# Nanobody mutations against a DUF427 protein

The target is a DUF427 domain-containing protein from the leotiomyceta fungi, possibly one domain of a longer chain.

Target sequence: MQKITGMFHHHHDKDKSGSSHHATASINGTNIADANSYEFVEGTIYFPLSSLKDAESLLVPSNKQYTCPWKGESQYYDLQVGGQTYKDAAWAYPTPLAKAAHIKDHIAFDRSIVKTEKH

Starting nanobody: QVQLQESGGGLVQAGGSLRLSCTTSGFGFRLFLLSWFRQAPGEEREFVGAIRGSDNTTYYADSVKGRFTISRDNAKNTFYLQMNSLKTEDTAVYYCAALAKNLSTGEIPFYWGQGTQVTVSS

Folding the sequences together gives this model.
Amino acid sequence: MQKITGMFHHHHDKDKSGSSHHATASINGTNIADANSYEFVEGTIYFPLSSLKDAESLLVPSNKQYTCPWKGESQYYDLQVGGQTYKDAAWAYPTPLAKAAHIKDHIAFDRSIVKTEKH
Amino acid sequence: QVQLQESGGGLVQAGGSLRLSCTTSGFGFRLFLLSWFRQAPGEEREFVGAIRGSDNTTYYADSVKGRFTISRDNAKNTFYLQMNSLKTEDTAVYYCAALAKNLSTGEIPFYWGQGTQVTVSS
């Protein structure tokens, strides 16, 4: 069981996928996401919302607006971590256009605020 | 799965009030956020406000703060947007939305209603 492809480039199946697709996010030393899969789009890691630690407390909707020509309308969030609020530190595409369907139910972080790593 | 249905839209004069309702249905989920958004013709969709499922903390966009109030009636599985002191710039299609955890899969999808029109005439 394993895989590749770039399947071969990454080996084969789960190993390649797991190794190539493990990502974490933290802010001021607090782990806020730990994902066994992610999407990588325009140099940015998109984490499944299910990979967020304590998503219910973490996400606060914000008014910041941006519409991407090919991803669609974004939703920005402040992050609440350890009693601190980090303005506009994350965004998602809740109704992505067809070319961005793969990032539906995913969230990305502002790397000037949140440390993200691929493992 | 979560289903959302808005109601209560219509035509109202500036300075007036209107209450929108969003009924949630389905089972096997935990609601994280229940939100209102709006979209005027030719504009981007704009966050209006939200209520947190766990403790009913409310959040509002600056443009509506003090005029709009979100509340919940858990017995009816309904949350409301009370809009007071309406202005013509509040004219838009209003959407309810939910961020909710599917308790059987652990996924946290977005759910959207179909929208209801609010028109504020001068």

The target site spans helical residues (L49, S50, A55, E56), strands (V60, P61, Q75, A92) and loops (E73, P94, D105). The nanobody meets it with framework residues and all three CDR loops. All structures and binding outcomes here are computational predictions, not measurements. Each variant mutates the baseline, the best nanobody so far.

## L to Q at position 33, I to D at position 108

L33 in CDR1 rests on target P61, and I108 in CDR3 on target L49 and S50. The calculation strongly disfavors the variant and cannot place it reliably. Polar side chains probably suit these largely nonpolar contacts poorly, though either mutation could be responsible.

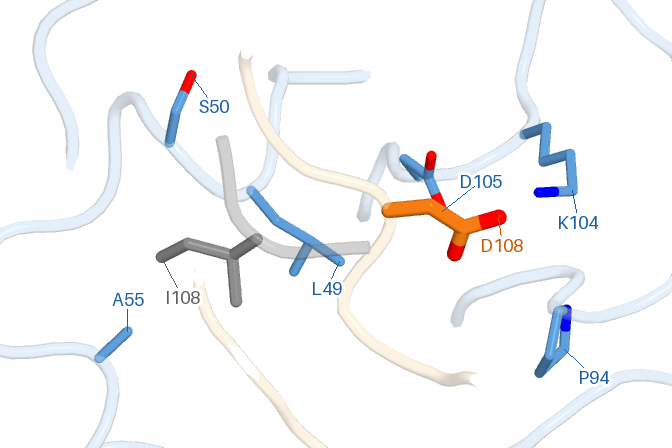
I to D at position 108, overlaid on the baseline pose near target L49 and S50, with the old side chain gray, the new orange and target residues blue. These views use one predicted model apiece and draw its polar contacts as dashes; the text counts only contacts that most of the models share.

## F to N at position 32, F to I at position 110

F32 in CDR1 contacts target A55 and E56. F110 in CDR3 lies against target L49, A92, P94 and D105, with a backbone hydrogen bond to D105. Predicted binding is far worse. No dependable pose emerges, perhaps because isoleucine cannot cover the same broad patch.

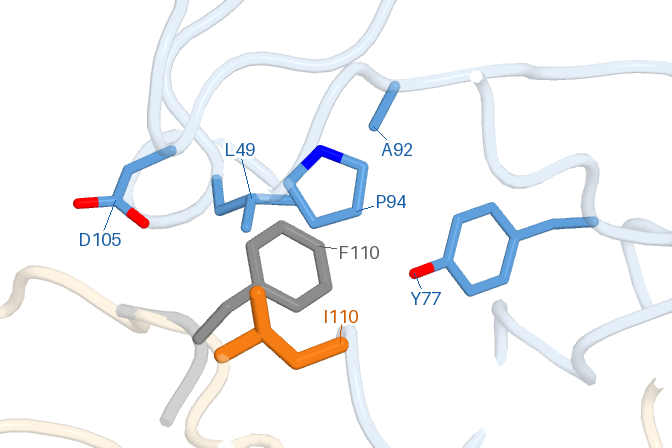
F to I at position 110, near target L49, A92 and P94.

## F to R at position 32, R to H at position 52

F32 leans on target A55 and E56, while R52 in CDR2 hydrogen-bonds to target Q80. This pair underperforms badly in silico. Its placement is uncertain; added charge at 32 or shorter reach at 52 could be the cause.

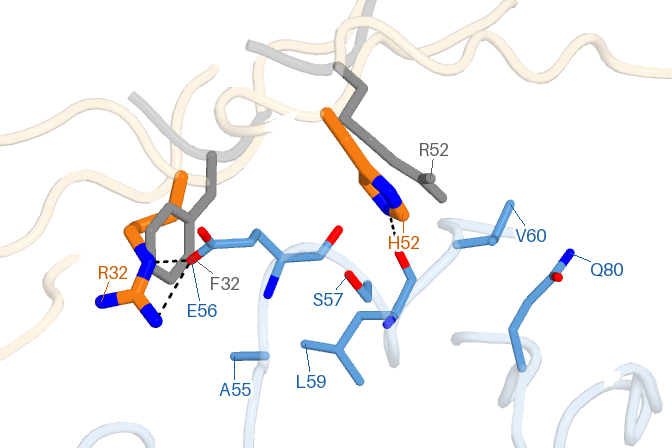
F to R at position 32 and R to H at position 52, near target E56 and Q80.

## Y to W at position 59, F to R at position 110

Y59 in CDR2 covers target V60, and F110 the patch around target P94. The modelled interaction gets much weaker, leaving no trustworthy pose. Burying a charge at 110 is a plausible cost, but is not isolated.

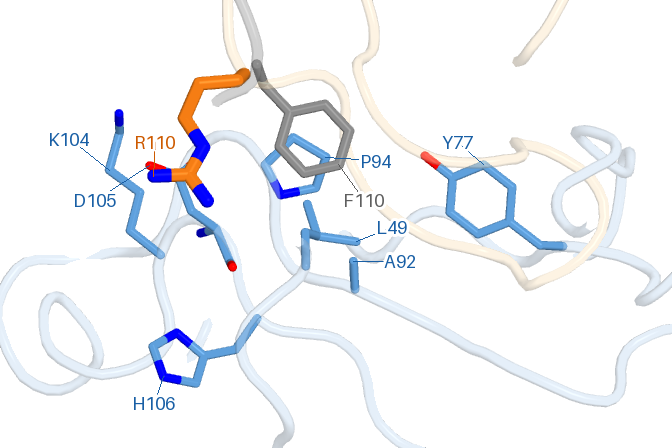
F to R at position 110, overlaid on the baseline pose near target L49, P94 and D105.

## F to L at position 32, F to W at position 110

F32 meets target A55 and E56, and F110 sits among target L49, A92 and P94. The variant is heavily disfavored by the calculation. It has no reliable pose, possibly because tryptophan is too bulky.

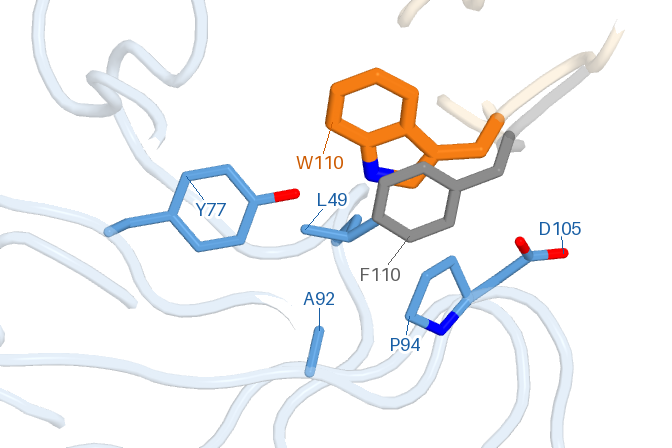
F to W at position 110, near target L49, A92 and P94.

## G to R at position 53, I to V at position 108

G53 in CDR2 grazes target E56, and I108 contacts target L49 and S50. The variant is predicted to bind better and becomes the baseline. V108 keeps both contacts, R53 finds no lasting partner, and nanobody S54 loses its hydrogen bonds to target E56. These contacts do not explain the gain.

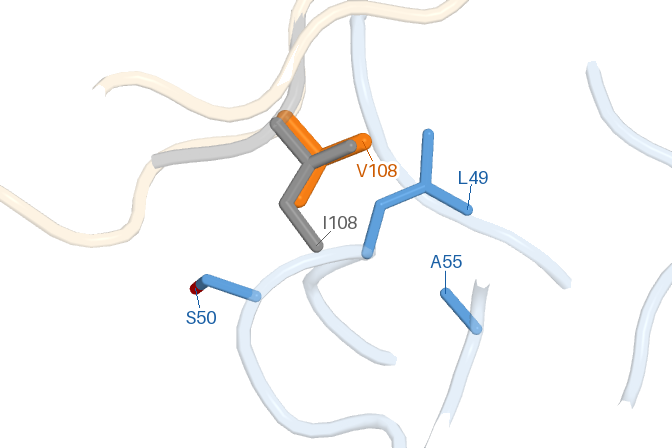
I to V at position 108, near target L49 and S50.

## N to S at position 56, K to L at position 101

Neither N56 in CDR2 nor K101 in CDR3 consistently touches the target. The variant underperforms in silico. The replacements also lack stable partners, and nanobody S54 gains contact with target E56, leaving the loss unexplained.

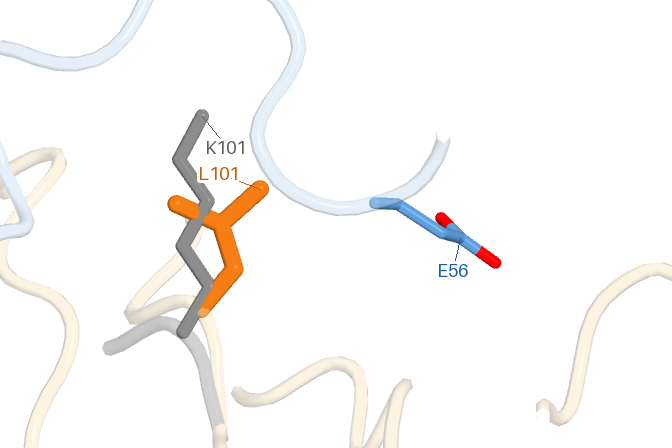
K to L at position 101, with target E56.

## F to I at position 32, V to L at position 108

F32 lies on target A55 and E56, and V108 on target L49 and S50. Predicted binding falls sharply, with no convincing pose. Both positions stay hydrophobic, which suggests a problem of shape.

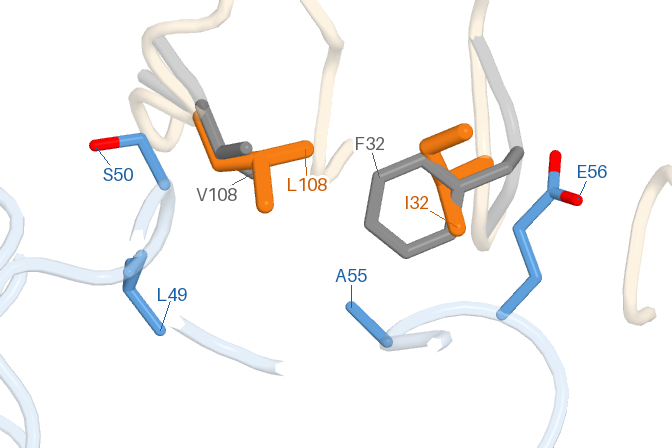
F to I at position 32 and V to L at position 108, near target L49, S50, A55 and E56.

## L to G at position 33

L33 presses against target P61. With glycine there, the modelled interaction is far weaker and the pose uncertain. Removing the side chain likely strips hydrophobic cover from the proline ring.

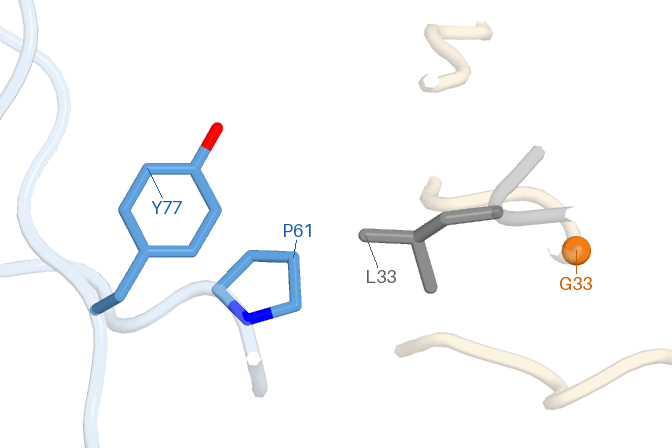
L to G at position 33, near target P61 and Y77.

## R to Y at position 52

In this baseline, R52 only brushes target E56, S57, V60 and Q80. Tyrosine is strongly disfavored by the calculation, and no reliable pose remains. Such light contacts hardly explain this, though a flexible, positive side chain may suit the acidic E56.

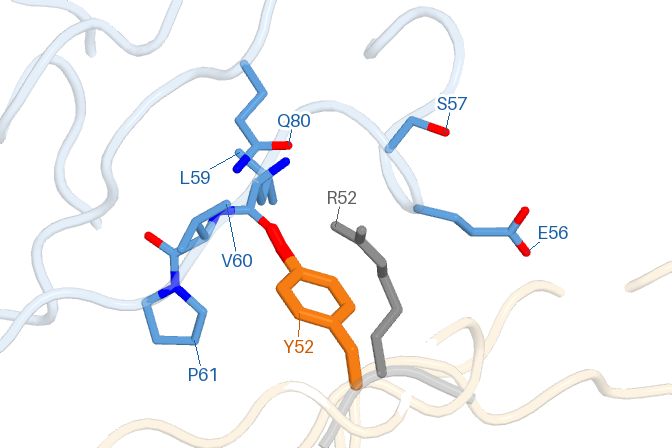
R to Y at position 52, near target E56, S57, V60 and Q80.

## F to R at position 32, L to W at position 99

F32 touches target A55 and E56, and L99 in CDR3 touches target Y77. The variant is predicted to bind far worse and cannot be placed with confidence. Charge at 32 or crowding at 99 may be responsible.

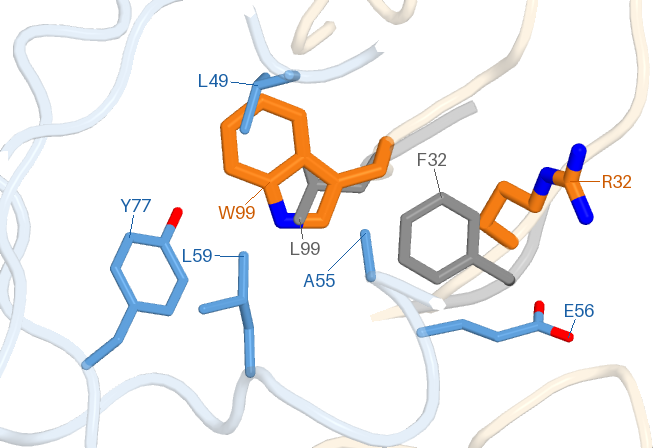
F to R at position 32 and L to W at position 99, near target A55, E56 and Y77.

## Y to L at position 59

Nanobody Y59 rests against target V60. Leucine underperforms in silico. It still reaches V60, and nanobody R52 gains a hydrogen bond to the target S57 backbone, so the loss may reflect a better fit of the flat ring.

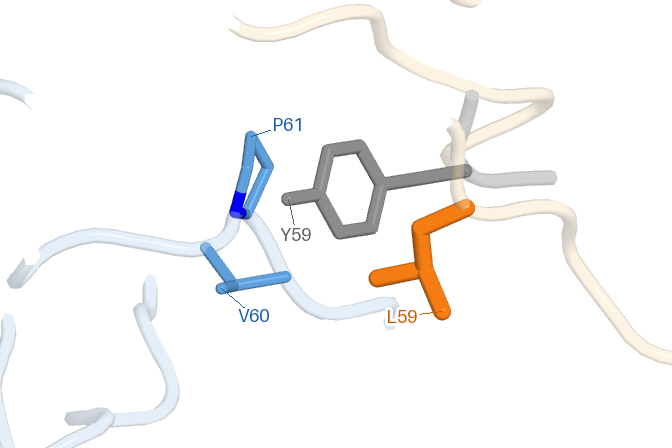
Y to L at position 59, near target V60 and P61.

## F to L at position 32, E to Q at position 107

F32 contacts target A55 and E56, while E107 in CDR3 skims target S50. The modelled interaction gets stronger, and both mutations carry forward. L32 retains only E56, and Q107 still skims S50. Nanobody R52 now lies against target E56 and S54 regains its hydrogen bonds there, while framework F47 loses contact with target N63.

Leucine may let CDR2 settle, or removing a negative charge may help. That L32 is tolerated here points to W110 as the likelier problem in their earlier pairing.

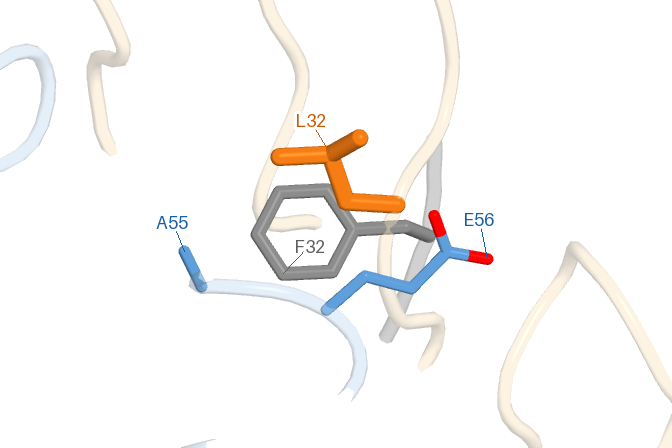
F to L at position 32, near target A55 and E56.

## V to L at position 108

V108 sits against target L49 and S50. Leucine alone makes predicted binding far worse, with no dependable pose. Valine and isoleucine both branch next to the backbone, and leucine's more distant branch probably fits poorly here.

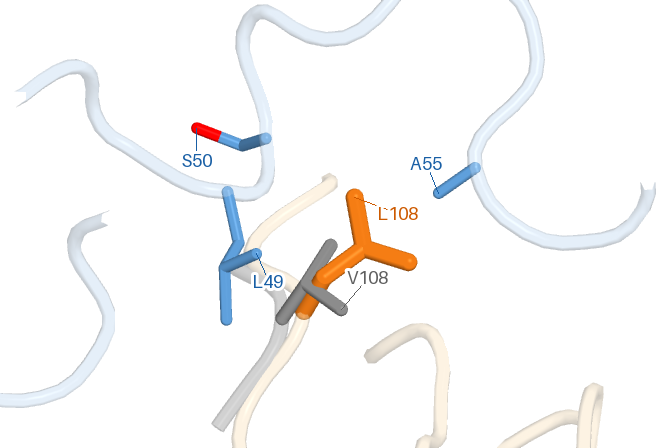
V to L at position 108, near target L49 and S50.

## P to S at position 109

P109 in CDR3 makes only glancing contact with target D105. Serine is favored by the calculation and joins the baseline. It hydrogen-bonds to D105, and nanobody R52 gains a hydrogen bond to the target E56 backbone. Offering the aspartate a donor, which proline lacks, likely helps.

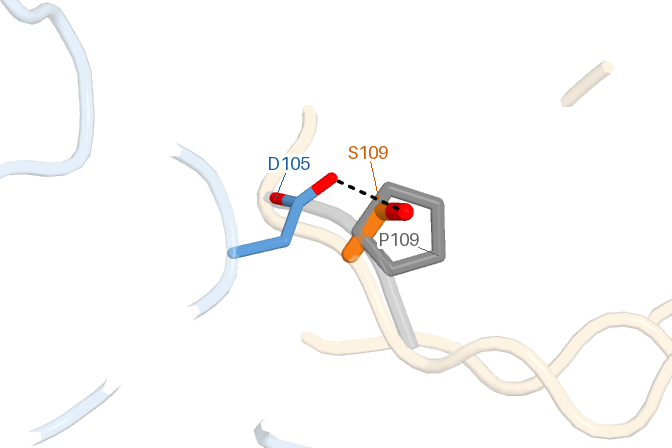
P to S at position 109, beside target D105.

## L to N at position 33, S to H at position 54

L33 covers target P61, and S54 hydrogen-bonds to target E56 through backbone and side chain. The variant underperforms by a wide margin in silico. N33 leaves P61 and just grazes target L59. H54 lies against E56 but keeps only the backbone bond, while nanobody R52 trades E56 for the target S57 backbone. Losses at both sites may contribute.

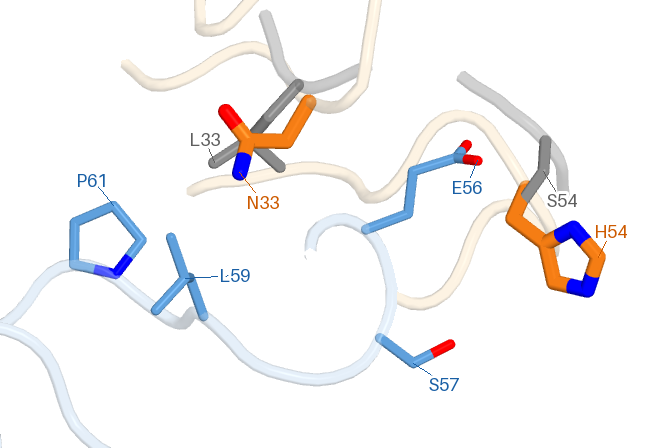
L to N at position 33 and S to H at position 54, near target E56, L59 and P61.

## Q to E at position 107, V to I at position 108

Q107 now hydrogen-bonds to target D105, and V108 contacts target L49 and S50. Predicted binding is about unchanged, so the baseline stays. E107 loses that bond, while I108 keeps both contacts. At target E56, nanobody R53 gains a salt bridge and R52 loses its hydrogen bond. These shifts may offset one another.

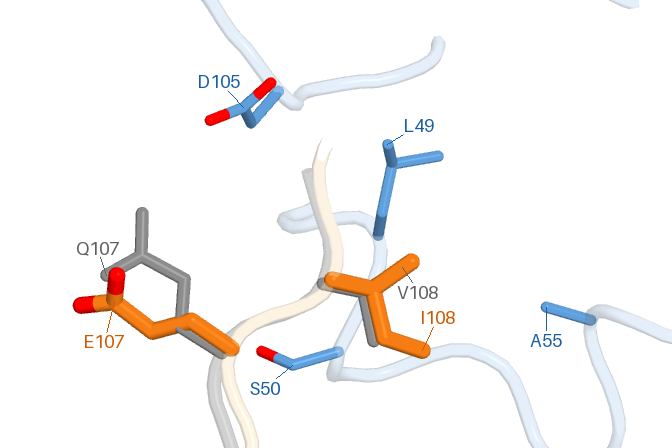
Q to E at position 107 and V to I at position 108, near target L49, S50 and D105.

## R to Y at position 53, G to T at position 106

The backbone of R53 hydrogen-bonds to target E56, and G106 in CDR3 brushes target S50. The calculation shows no real preference, and the baseline is kept. Y53 has no stable partner and T106 still only brushes S50, suggesting that neither side chain matters much.

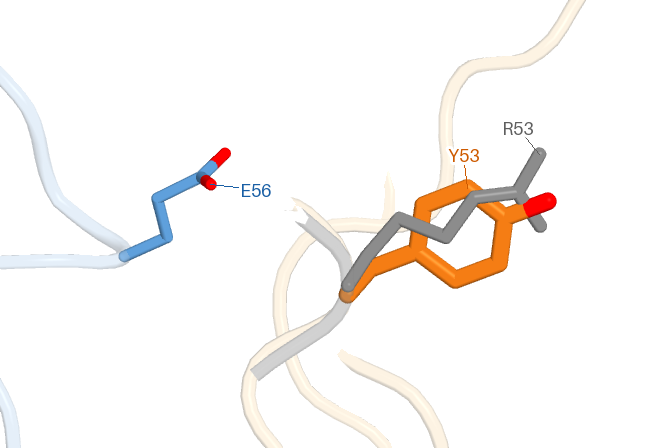
R to Y at position 53, with target E56.

## The final design and what the predictions favor

The best design carries F to L at position 32, G to R at position 53, E to Q at position 107, I to V at position 108 and P to S at position 109. It is predicted to bind far better than the start, with a confidently modelled interface.

Final nanobody: QVQLQESGGGLVQAGGSLRLSCTTSGFGFRLLLLSWFRQAPGEEREFVGAIRRSDNTTYYADSVKGRFTISRDNAKNTFYLQMNSLKTEDTAVYYCAALAKNLSTGQVSFYWGQGTQVTVSS

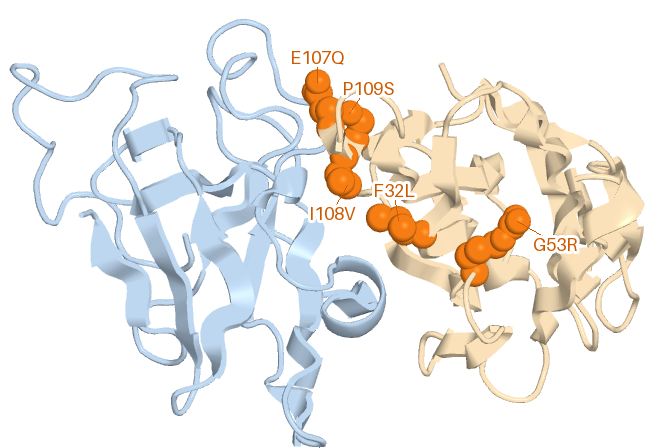
The final complex, with the target pale blue, the nanobody pale orange and mutated side chains as orange spheres.

The predictions favor closely fitted hydrophobic side chains: L33 on target P61, valine or isoleucine at 108 on target L49 and S50, F110 on target L49, A92 and P94, and Y59 on target V60. Around these, they favor hydrogen-bond donors facing the target's acids: R52 and S54 at target E56, alongside nanobody L32, and S109 at target D105. Framework F37, Q39, E44, R45, F47 and W112 complete the interface but are untested.

The clearest things to avoid, each disfavored alone, are glycine at 33, tyrosine at 52, and leucine at 59 or 108. Polar residues at 33 or 108 and every replacement tried for F110 also fare poorly in silico, although that evidence comes only from paired mutations.